Recognition of a PilZ domain protein by an antibody Fv

The starting design is an antibody Fv set against the strands and loops of a PilZ domain-containing protein from Acidobacteriota, possibly a single domain of it.

Target: MTMQSPANTRRWPRYPVNLPVSILLCDGPKEKHVSGLGIEISEGGMSLYAGIPLQPGDLTEIEFSQPHHARITAVVRNRTGYWFGLEFISRLLS

Starting design: VH: DVQLQQSGAELVRPGASVKLSCKASGYTFKFYYTHWVKQTPVHGLEWIGAIFPAIDDTAYSQKFKGKATKTADKSSSTAYMELRSLTSEDSAVYYCTITNMRDPRLEYWGQGTLVTVSS VL: DIVMTQSPKSMSMSVGERVTLSCKASENIYNYLSWYQQKPEQSPKLLIYGASNRNTGVPDRFTGSGSATDFTLTLSSVQAEDLADYYCGQTNQFPLTFGAGTKLELK

The predicted pose of the binder on its target:
Amino acid sequence: MTMQSPANTRRWPRYPVNLPVSILLCDGPKEKHVSGLGIEISEGGMSLYAGIPLQPGDLTEIEFSQPHHARITAVVRNRTGYWFGLEFISRLLS
Amino acid sequence: DVQLQQSGAELVRPGASVKLSCKASGYTFKFYYTHWVKQTPVHGLEWIGAIFPAIDDTAYSQKFKGKATKTADKSSSTAYMELRSLTSEDSAVYYCTITNMRDPRLEYWGQGTLVTVSS
Amino acid sequence: DIVMTQSPKSMSMSVGERVTLSCKASENIYNYLSWYQQKPEQSPKLLIYGASNRNTGVPDRFTGSGSATDFTLTLSSVQAEDLADYYCGQTNQFPLTFGAGTKLELK
């Protein structure tokens, strides 16, 4: 299956948010959840602020309750300081 | 001009509580982490925790959970830290400092608040 | 928690000498390492951020280097006003952690 053509610049709509999130960190055999702030969300990803050691390529799980409870697996694509750009590897379902 | 103005020195008795303040100006208060750092000769610089005022999101060093409570008042651009059940080990200089969310350097520090716990 | 280990604990120097301070992290902190100067009764002053970037107004004689776990602060020619305590600290993650410091004294 080929990708959509380059002329199709369709991106999931991005919405500015002020969304408390829970971020999964693995600490050896134990899971740890750390708070963060989602600042932009789309069907395919999120950006957030958090004081976490994740790096590009790492997997995590993001949990939030607004507007509906959601729990989604993501990969870190970018990091700048405490800002993280995540790509969801399973899309948000409506 | 970024400024962090901390409250004045405190002389308090063991078992009491104290509430320290850090008034911010020169930046958008709710979009920076405000950190609190304790300094003593014995332990040096110790991070107590941070607050992100936009959503009152907090993080605490494990050592200071139960000892310190951080709050923020966005309308006055002031961060607060309450220390409870004071002992002589709480005698220290307490600093507030901030980080830009995309550039996590601790460039700006308050002047420090000396807390002295004595009987 | 990431442990930051500084060496030496103190040193005495003459004006014009070259000084090298060491800071080691217990885990990879990439380049999220800062150096601070603190003079008596003053707040810490940021000298270096991102391991090697001088903060605004910091003289060229201060040079930060290193990455991952091993970091160095170098003063190429110590001046009288450099009498202070020097700390490293990591900002890769919470909790933020600092080294125990190096006291620089002038002879």
């Amino acid at each position: 299956m080929t990708m959509q053509s380059p002329a199709n610049t369709r991106r999931w709509p991005r919405y500015p948010v002020n969304l408390p999130v829970s971020i999964l960190l693995c600490d050896g055999p134990k899971e740890k959840h750390v708070s963060g702030l989602g600042i932009e969300i789309s069907e395919g990803g999120m950006s957030l602020y958090a004081g976490i050691p994740l790096q590009p390529g790492d997997l995590t799980e993001i949990e939030f309750s607004q507007p509906h409870h959601a729990r989604i697996t993501a990969v870190v694509r970018n990091r700048t300081g405490y800002w993280f750009g995540l790509e969801f590897i399973s899309r948000l379902l409506s | 001009d970024v400024q962090l103005q901390q409250s004045g020195a405190e002389l308090v008795r063991p078992g009491a509580s104290v509430k320290l303040s850090c008034k911010a100006s020169g930046y958008t208060f709710k979009f920076y982490y405000t950190h609190w750092v304790k300094q003593t000769p014995v332990h040096g610089l110790e991070w107590i925790g941070a607050i992100f005022p936009a959503i009152d999101d907090t993080a605490y060093s494990q050592k200071f959970k139960g000892k310190a409570t951080k709050t923020a008042d966005k309308s006055s651009s002031t961060a607060y830290m309450e220390l409870r059940s004071l002992t002589s080990e709480d005698s220290a200089v307490y600093y507030c400092t901030i980080t830009n969310m995309r550039d996590p350097r601790l460039e700006y520090w308050g002047q420090g608040t000396l807390v002295t716990v004595s009987s | 928690d990431i442990v930051m280990t500084q060496s030496p604990k103190s040193m005495s120097m003459s004006v014009g000498e070259r000084v090298t301070l060491s800071c080691k992290a217990s885990e990879n902190i990439y380049n999220y390492l800062s150096w601070y100067q603190q003079k008596p009764e003053q707040s810490p002053k940021l000298l270096i951020y991102g391991a090697s970037n001088r903060n605004t107004g910091v003289p060229d004689r201060f040079t930060g280097s290193g990455s991952a776990t091993d970091f160095t602060l170098t003063l190429s020619s110590v001046q009288a006003e450099d009498l202070a305590d020097y700390y490293c600290g990591q900002t890769n993650q919470f909790p933020l952690t600092f080294g125990a410091g190096t006291k620089l004294e002038l002879k």

Numbering is sequential along each chain. Binder residues are marked heavy or light, and unmarked residues are the target's. Heavy CDR-H2 covers the strand residues P20, S35, L37 and Y49, while CDR-H3 pairs its backbone with Y82 and W83. The light chain meets R79 and the loop residues G51, P53, Q55, G81 and Y82. Every structure and outcome here is a computed prediction, not a laboratory measurement.

The first mutant, heavy D57G, removes a CDR-H2 carboxylate that hydrogen-bonds to S35. Modelled binding is essentially unaltered, and the starting design remains the current lead. Glycine makes no lasting contact, so the bond seems to contribute little, as is common where water competes.

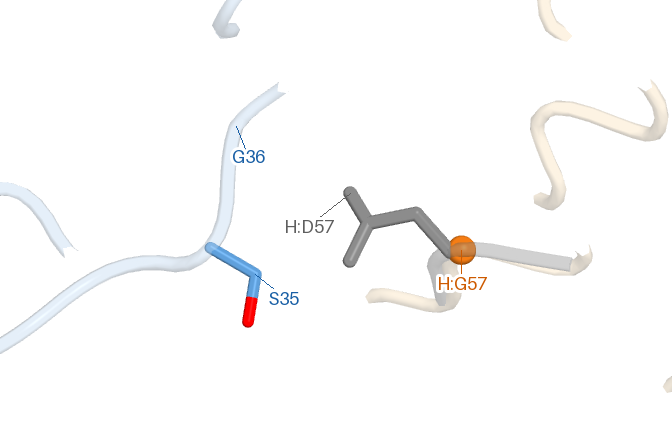
Heavy D57G near S35 and G36, with the old side chain gray, the new one orange and target residues blue. Here and below, any dashes link polar atoms that lie close in one sampled model; the description keeps to bonds found in a majority of the models.

Heavy Y33F takes the hydroxyl off a CDR-H1 ring lying against Y82. The predicted effect is to strengthen binding, and this mutant becomes the current lead. Phenylalanine keeps the same contact, suggesting that the ring is what counts, though the contacts do not explain the gain.

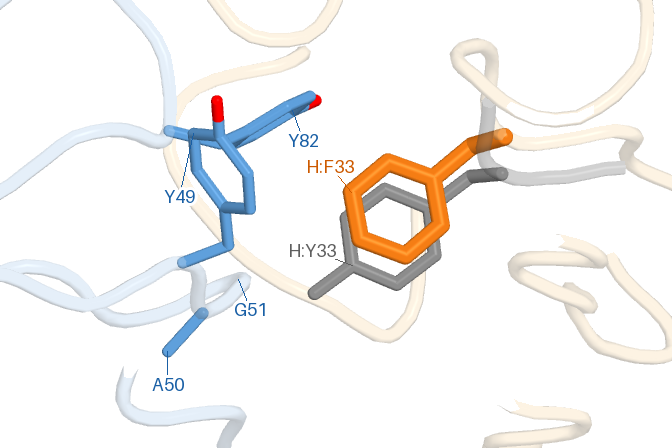
Heavy Y33F with Y49, A50, G51 and Y82.

Heavy T28N + heavy F31I alters CDR-H1 residues that stand clear of the target. The variant is expected to associate more readily, and both edits are carried forward. Neither new residue engages the target, so the benefit may be indirect and cannot be assigned to either.

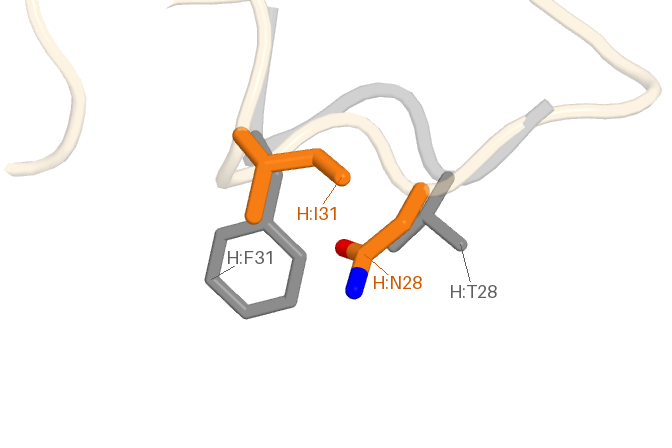
Heavy T28N + heavy F31I, with no target residue close enough to draw.

Heavy A54N + light F94N replaces an alanine grazing N18 and a CDR-L3 phenylalanine that rests on G51 and Y82 and pairs backbones with G51. Modelled binding is severely impaired, and the pair is dropped. No reliable pose emerges. Losing the ring may be responsible, but the edits are confounded.

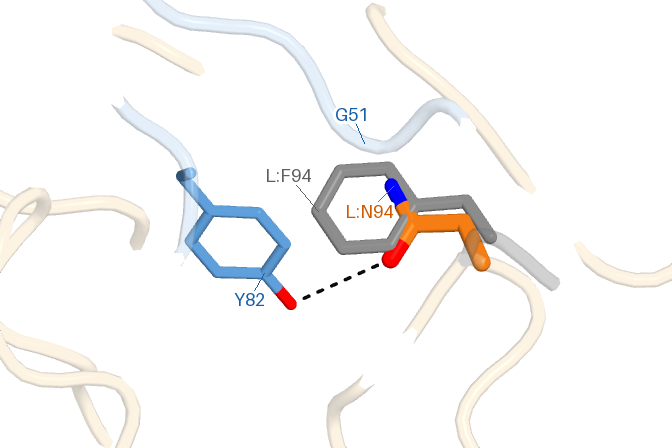
Light F94N with G51 and Y82.

Light F94Y keeps that ring against G51 and Y82 and adds a hydroxyl. The edit is predicted to weaken binding greatly and is discarded. The model again cannot place the binder with confidence. Both replacements are more polar than phenylalanine, so this site may need a wholly nonpolar side chain.

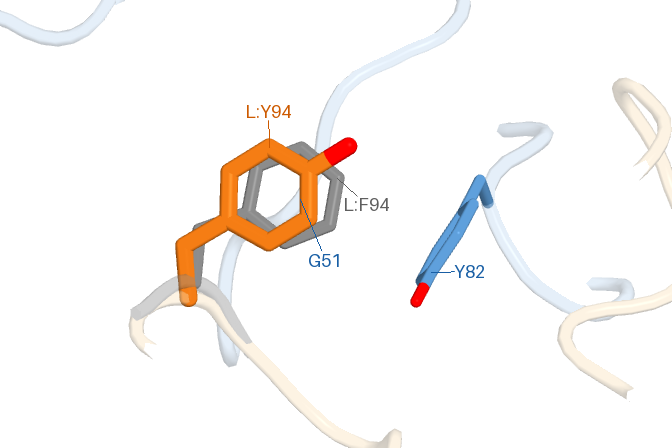
Light F94Y with G51 and Y82.

Heavy P104E + light Y32F changes a CDR-H3 proline lying over G81 and Y82 and a CDR-L1 tyrosine that touches and hydrogen-bonds to R79. The variant is expected to associate less readily and is set aside. Glutamate keeps Y82 but loses G81, and phenylalanine touches R79 without the bond. Heavy F52 leaves Y49, while light N92 gains a bond to Q55. Lost proline rigidity or the missing hydroxyl could be the cost.

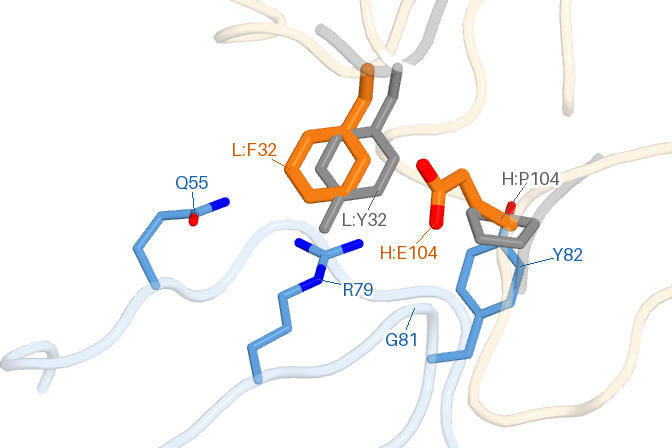
Heavy P104E + light Y32F with Q55, R79, G81 and Y82.

Heavy F33W + heavy P53E enlarges the ring against Y82 and replaces a proline that skims L37. Modelled binding is about unaltered, so the current lead stands. Tryptophan only brushes Y82 and glutamate makes no contact, but heavy I31 now reaches Y49, perhaps compensating.

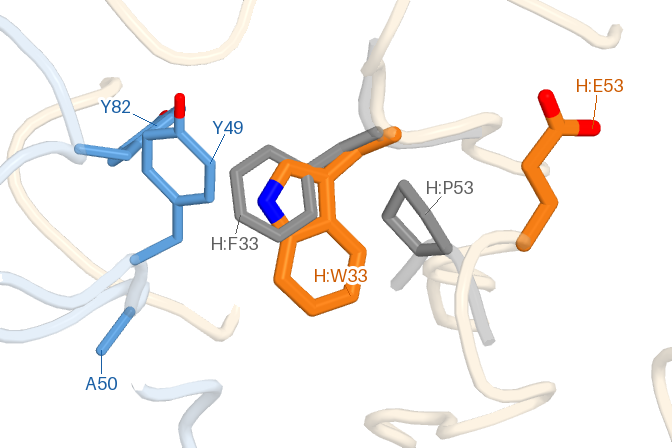
Heavy F33W + heavy P53E with Y49, A50 and Y82.

Heavy K30T replaces a CDR-H1 lysine that lies off the interface. The edit leaves predicted binding much as it is and is not kept. Threonine is equally uninvolved, so the charge here appears unimportant.

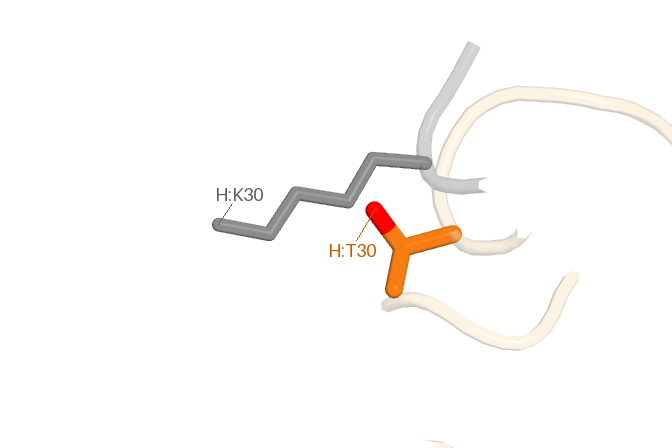
Heavy K30T, with no target residue near enough to show.

Light Y30N + light N92V replaces a tyrosine against Q55 and an asparagine that hydrogen-bonds to R79 through both backbone and side chain. The variant is expected to associate less readily and is dropped. The new asparagine scarcely reaches Q55, and valine, having no polar group, keeps only the backbone bond. Either loss could account for the decline.

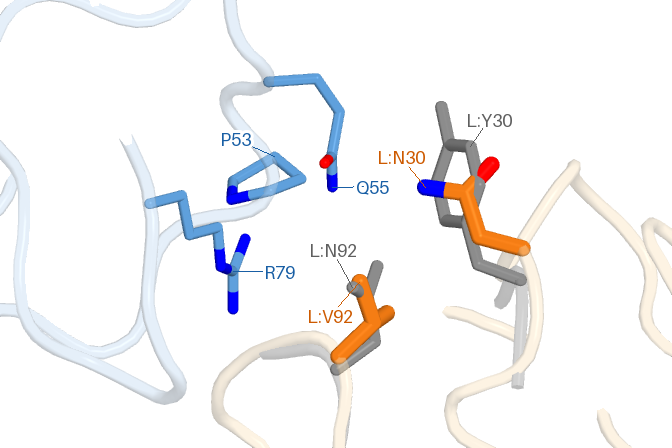
Light Y30N + light N92V with P53, Q55 and R79.

Light L96F enlarges a CDR-L3 leucine in glancing contact with Y82. Modelled binding is severely impaired, and the current lead is unchanged. No dependable pose is found, so there are no contacts to explain the result.

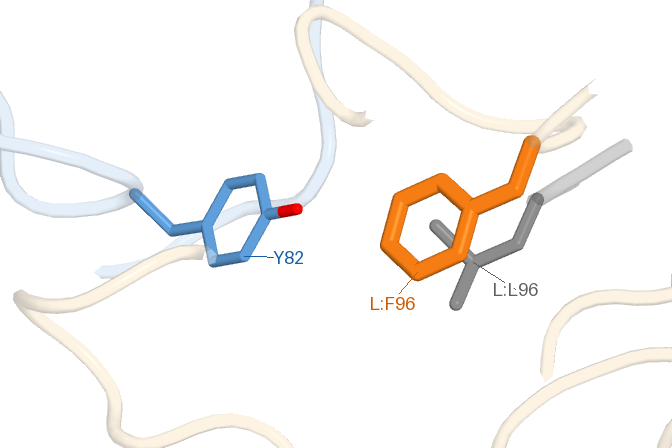
Light L96F beside Y82.

Heavy P104L + light T91N replaces the proline over G81 and Y82 and a threonine whose backbone hydrogen-bonds to Y82. The pair is predicted to weaken binding greatly and is discarded. Both positions keep their contacts, although light Y32 loses its bond to R79. Larger side chains may strain the fit around Y82.

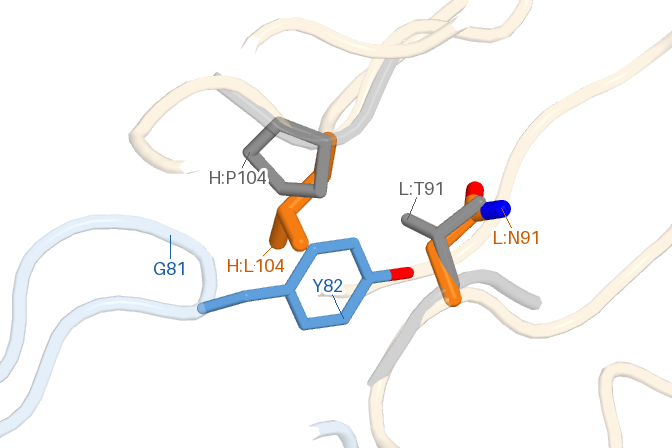
Heavy P104L + light T91N with G81 and Y82.

Heavy I55V trims a methyl group from a CDR-H2 residue resting on L37. The variant is expected to associate about as readily as the current lead, which stays. Valine holds L37 and also meets N18, so either branched hydrophobe seems to serve.

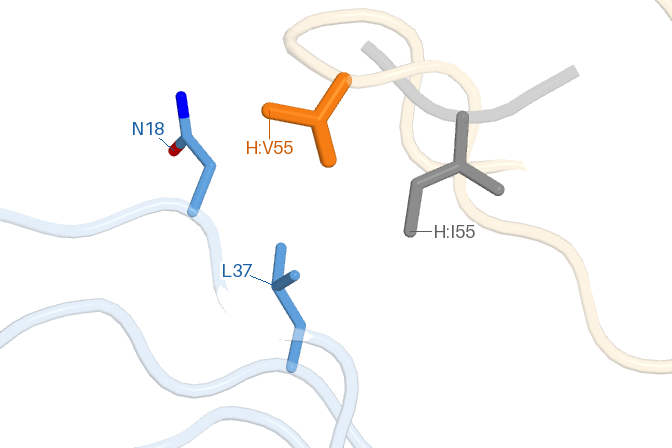
Heavy I55V with N18 and L37, the old binder laid onto the new pose.

Heavy F33Y restores the hydroxyl to the ring against Y82. Modelled binding is about unaltered, and phenylalanine is retained. Tyrosine makes the same contact, so the earlier advantage of phenylalanine appears to depend on context.

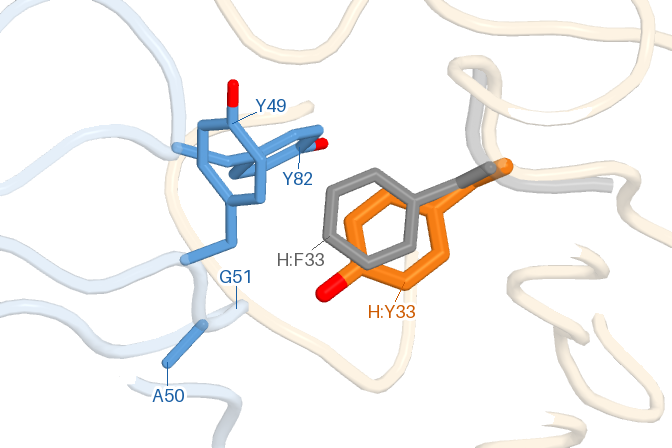
Heavy F33Y with Y49, A50, G51 and Y82.

Light Q93V replaces a CDR-L3 glutamine lying along I52 and P53. The predicted effect is to weaken binding, and the edit is dropped. Valine keeps these neighbours and adds G51, so contacts do not explain the loss. Branching next to the backbone may suit this loop poorly.

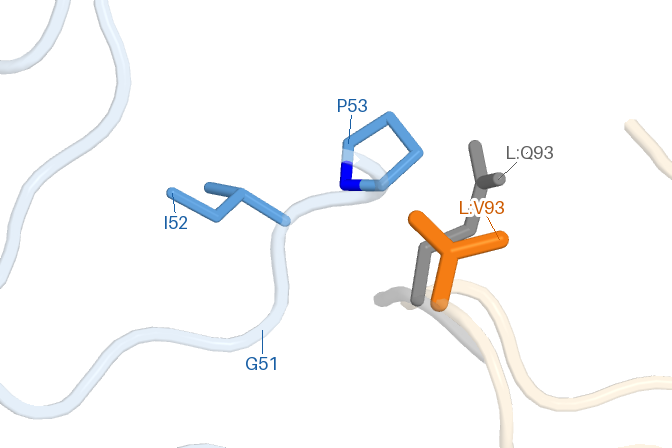
Light Q93V with G51, I52 and P53.

Heavy R102Y + light T91F puts rings in place of a CDR-H3 arginine against T80 and W83 and the threonine whose backbone bonds to Y82. The variant is expected to associate far less readily and is set aside. Tyrosine keeps the arginine's contacts and hydrogen-bonds to Y49, but phenylalanine loses the backbone bond and only grazes R79 and Y82. Crowding at light position 91 is plausible, though not isolated.

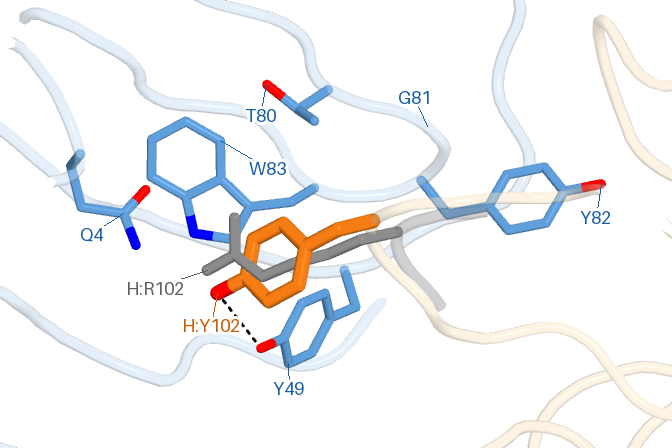
Heavy R102Y with Q4, Y49, T80, G81, Y82 and W83.

Heavy I55V + light L96F combines earlier edits, at the isoleucine on L37 and the leucine brushing Y82. Modelled binding is improved, and this mutant becomes the current lead. Valine now spans P20, S35, G36 and L37, and the new ring settles against Y82. Heavy F33 gains G51, and heavy D57 touches S35 and bonds to its backbone. Light Y32 loses its bond to R79, and light F94 its backbone pairing with G51. Since neither edit helps alone, the smaller valine may permit a shift that accommodates the ring.

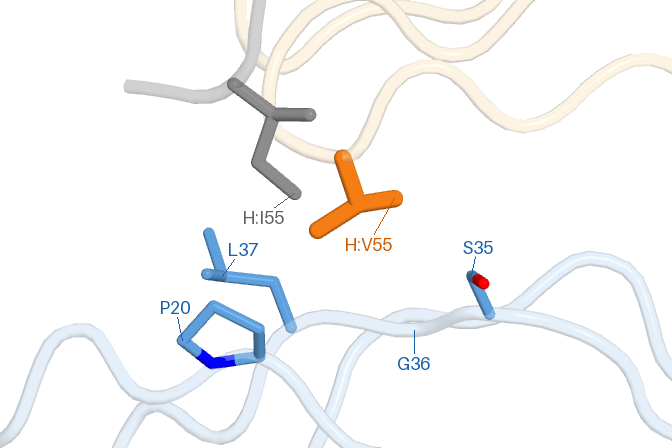
Heavy I55V with P20, S35, G36 and L37.

Heavy M101Y + heavy R102H replaces a methionine that touches Y49 and pairs backbones with Y82, and the arginine against W83. The pair is predicted to weaken binding greatly and is discarded. Those contacts persist, and the backbone pairing extends to W83, so they do not explain the fall. Rigid rings may fit less well than flexible chains, or arginine's charge may matter against the tryptophan.

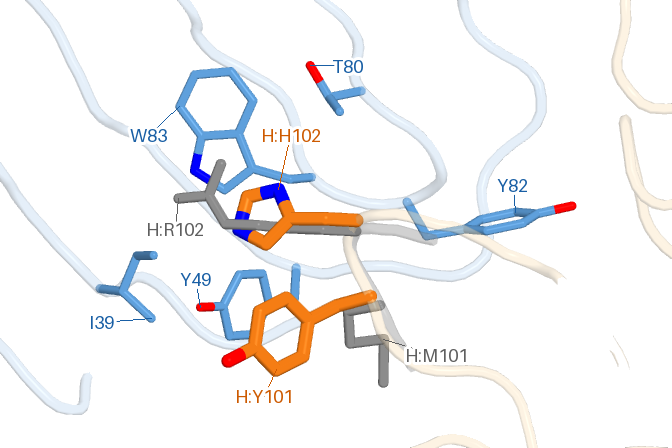
Heavy M101Y + heavy R102H with I39, Y49, T80, Y82 and W83.

Heavy R102N + light Y30Q replaces the arginine on W83 and the tyrosine on Q55. The variant is expected to associate far less readily and is dropped. Glutamine retains Q55, but asparagine only skims Y49, T80, G81 and W83. Heavy F52 also leaves Y49, and heavy V55 leaves S35 and G36. The shorter asparagine may loosen the heavy chain's seating, though its share is uncertain.

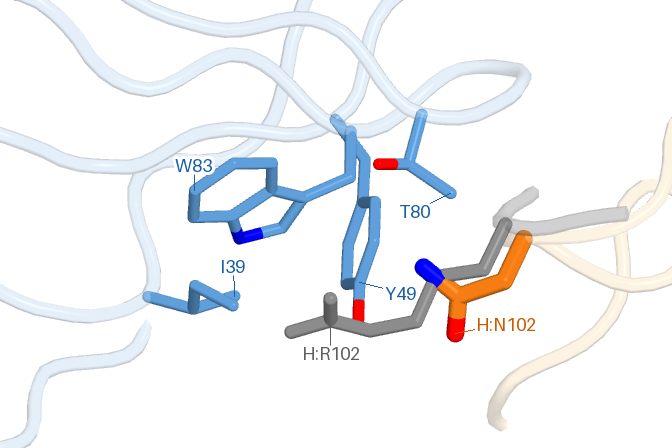
Heavy R102N with I39, Y49, T80 and W83.

The best design overall carries heavy T28N + heavy F31I + heavy Y33F + heavy I55V + light L96F. Its predicted binding is far better than the starting design's, and its interface is modelled with confidence.

Final design: VH: DVQLQQSGAELVRPGASVKLSCKASGYNFKIYFTHWVKQTPVHGLEWIGAIFPAVDDTAYSQKFKGKATKTADKSSSTAYMELRSLTSEDSAVYYCTITNMRDPRLEYWGQGTLVTVSS VL: DIVMTQSPKSMSMSVGERVTLSCKASENIYNYLSWYQQKPEQSPKLLIYGASNRNTGVPDRFTGSGSATDFTLTLSSVQAEDLADYYCGQTNQFPFTFGAGTKLELK

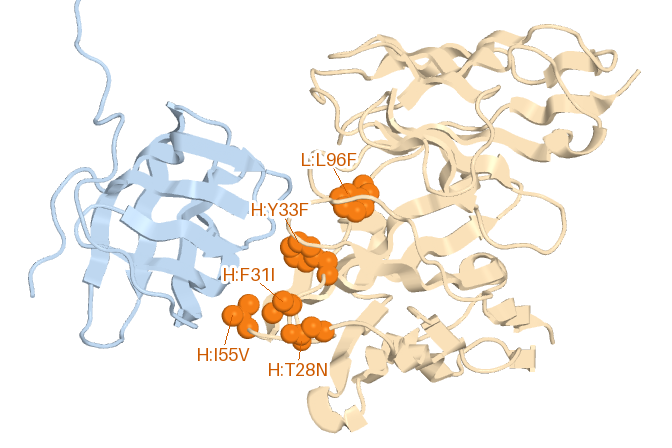
The whole final complex, target pale blue and binder pale orange, with side chains that differ from the start as orange spheres.

The predictions favor a binder that surrounds Y82 with nonpolar surface, from heavy F33, heavy P104 and light F96, and secures it with backbone hydrogen bonds from heavy M101 and light T91, N92 and Q93. Light F96 is favored only alongside heavy V55, a small hydrophobe that shares the L37 patch with the ring of heavy F52. Flexible heavy M101 suits Y49, and long, cationic heavy R102 suits W83. In the light chain, F94 covers G51, Y30 meets Q55, and Y32 and N92 supply hydrogen bonds to G81 and R79. Heavy positions 30 and 57 appear tolerant.

The predictions disfavor polar groups at light 94 and valine at light 93. Enlarging light T91 or replacing heavy R102, heavy P104 or light Y30 also looks unfavorable, although these changes appear only in paired edits. Added contacts do not by themselves bring better predicted binding, and an edit's value can depend on a partner in the other chain.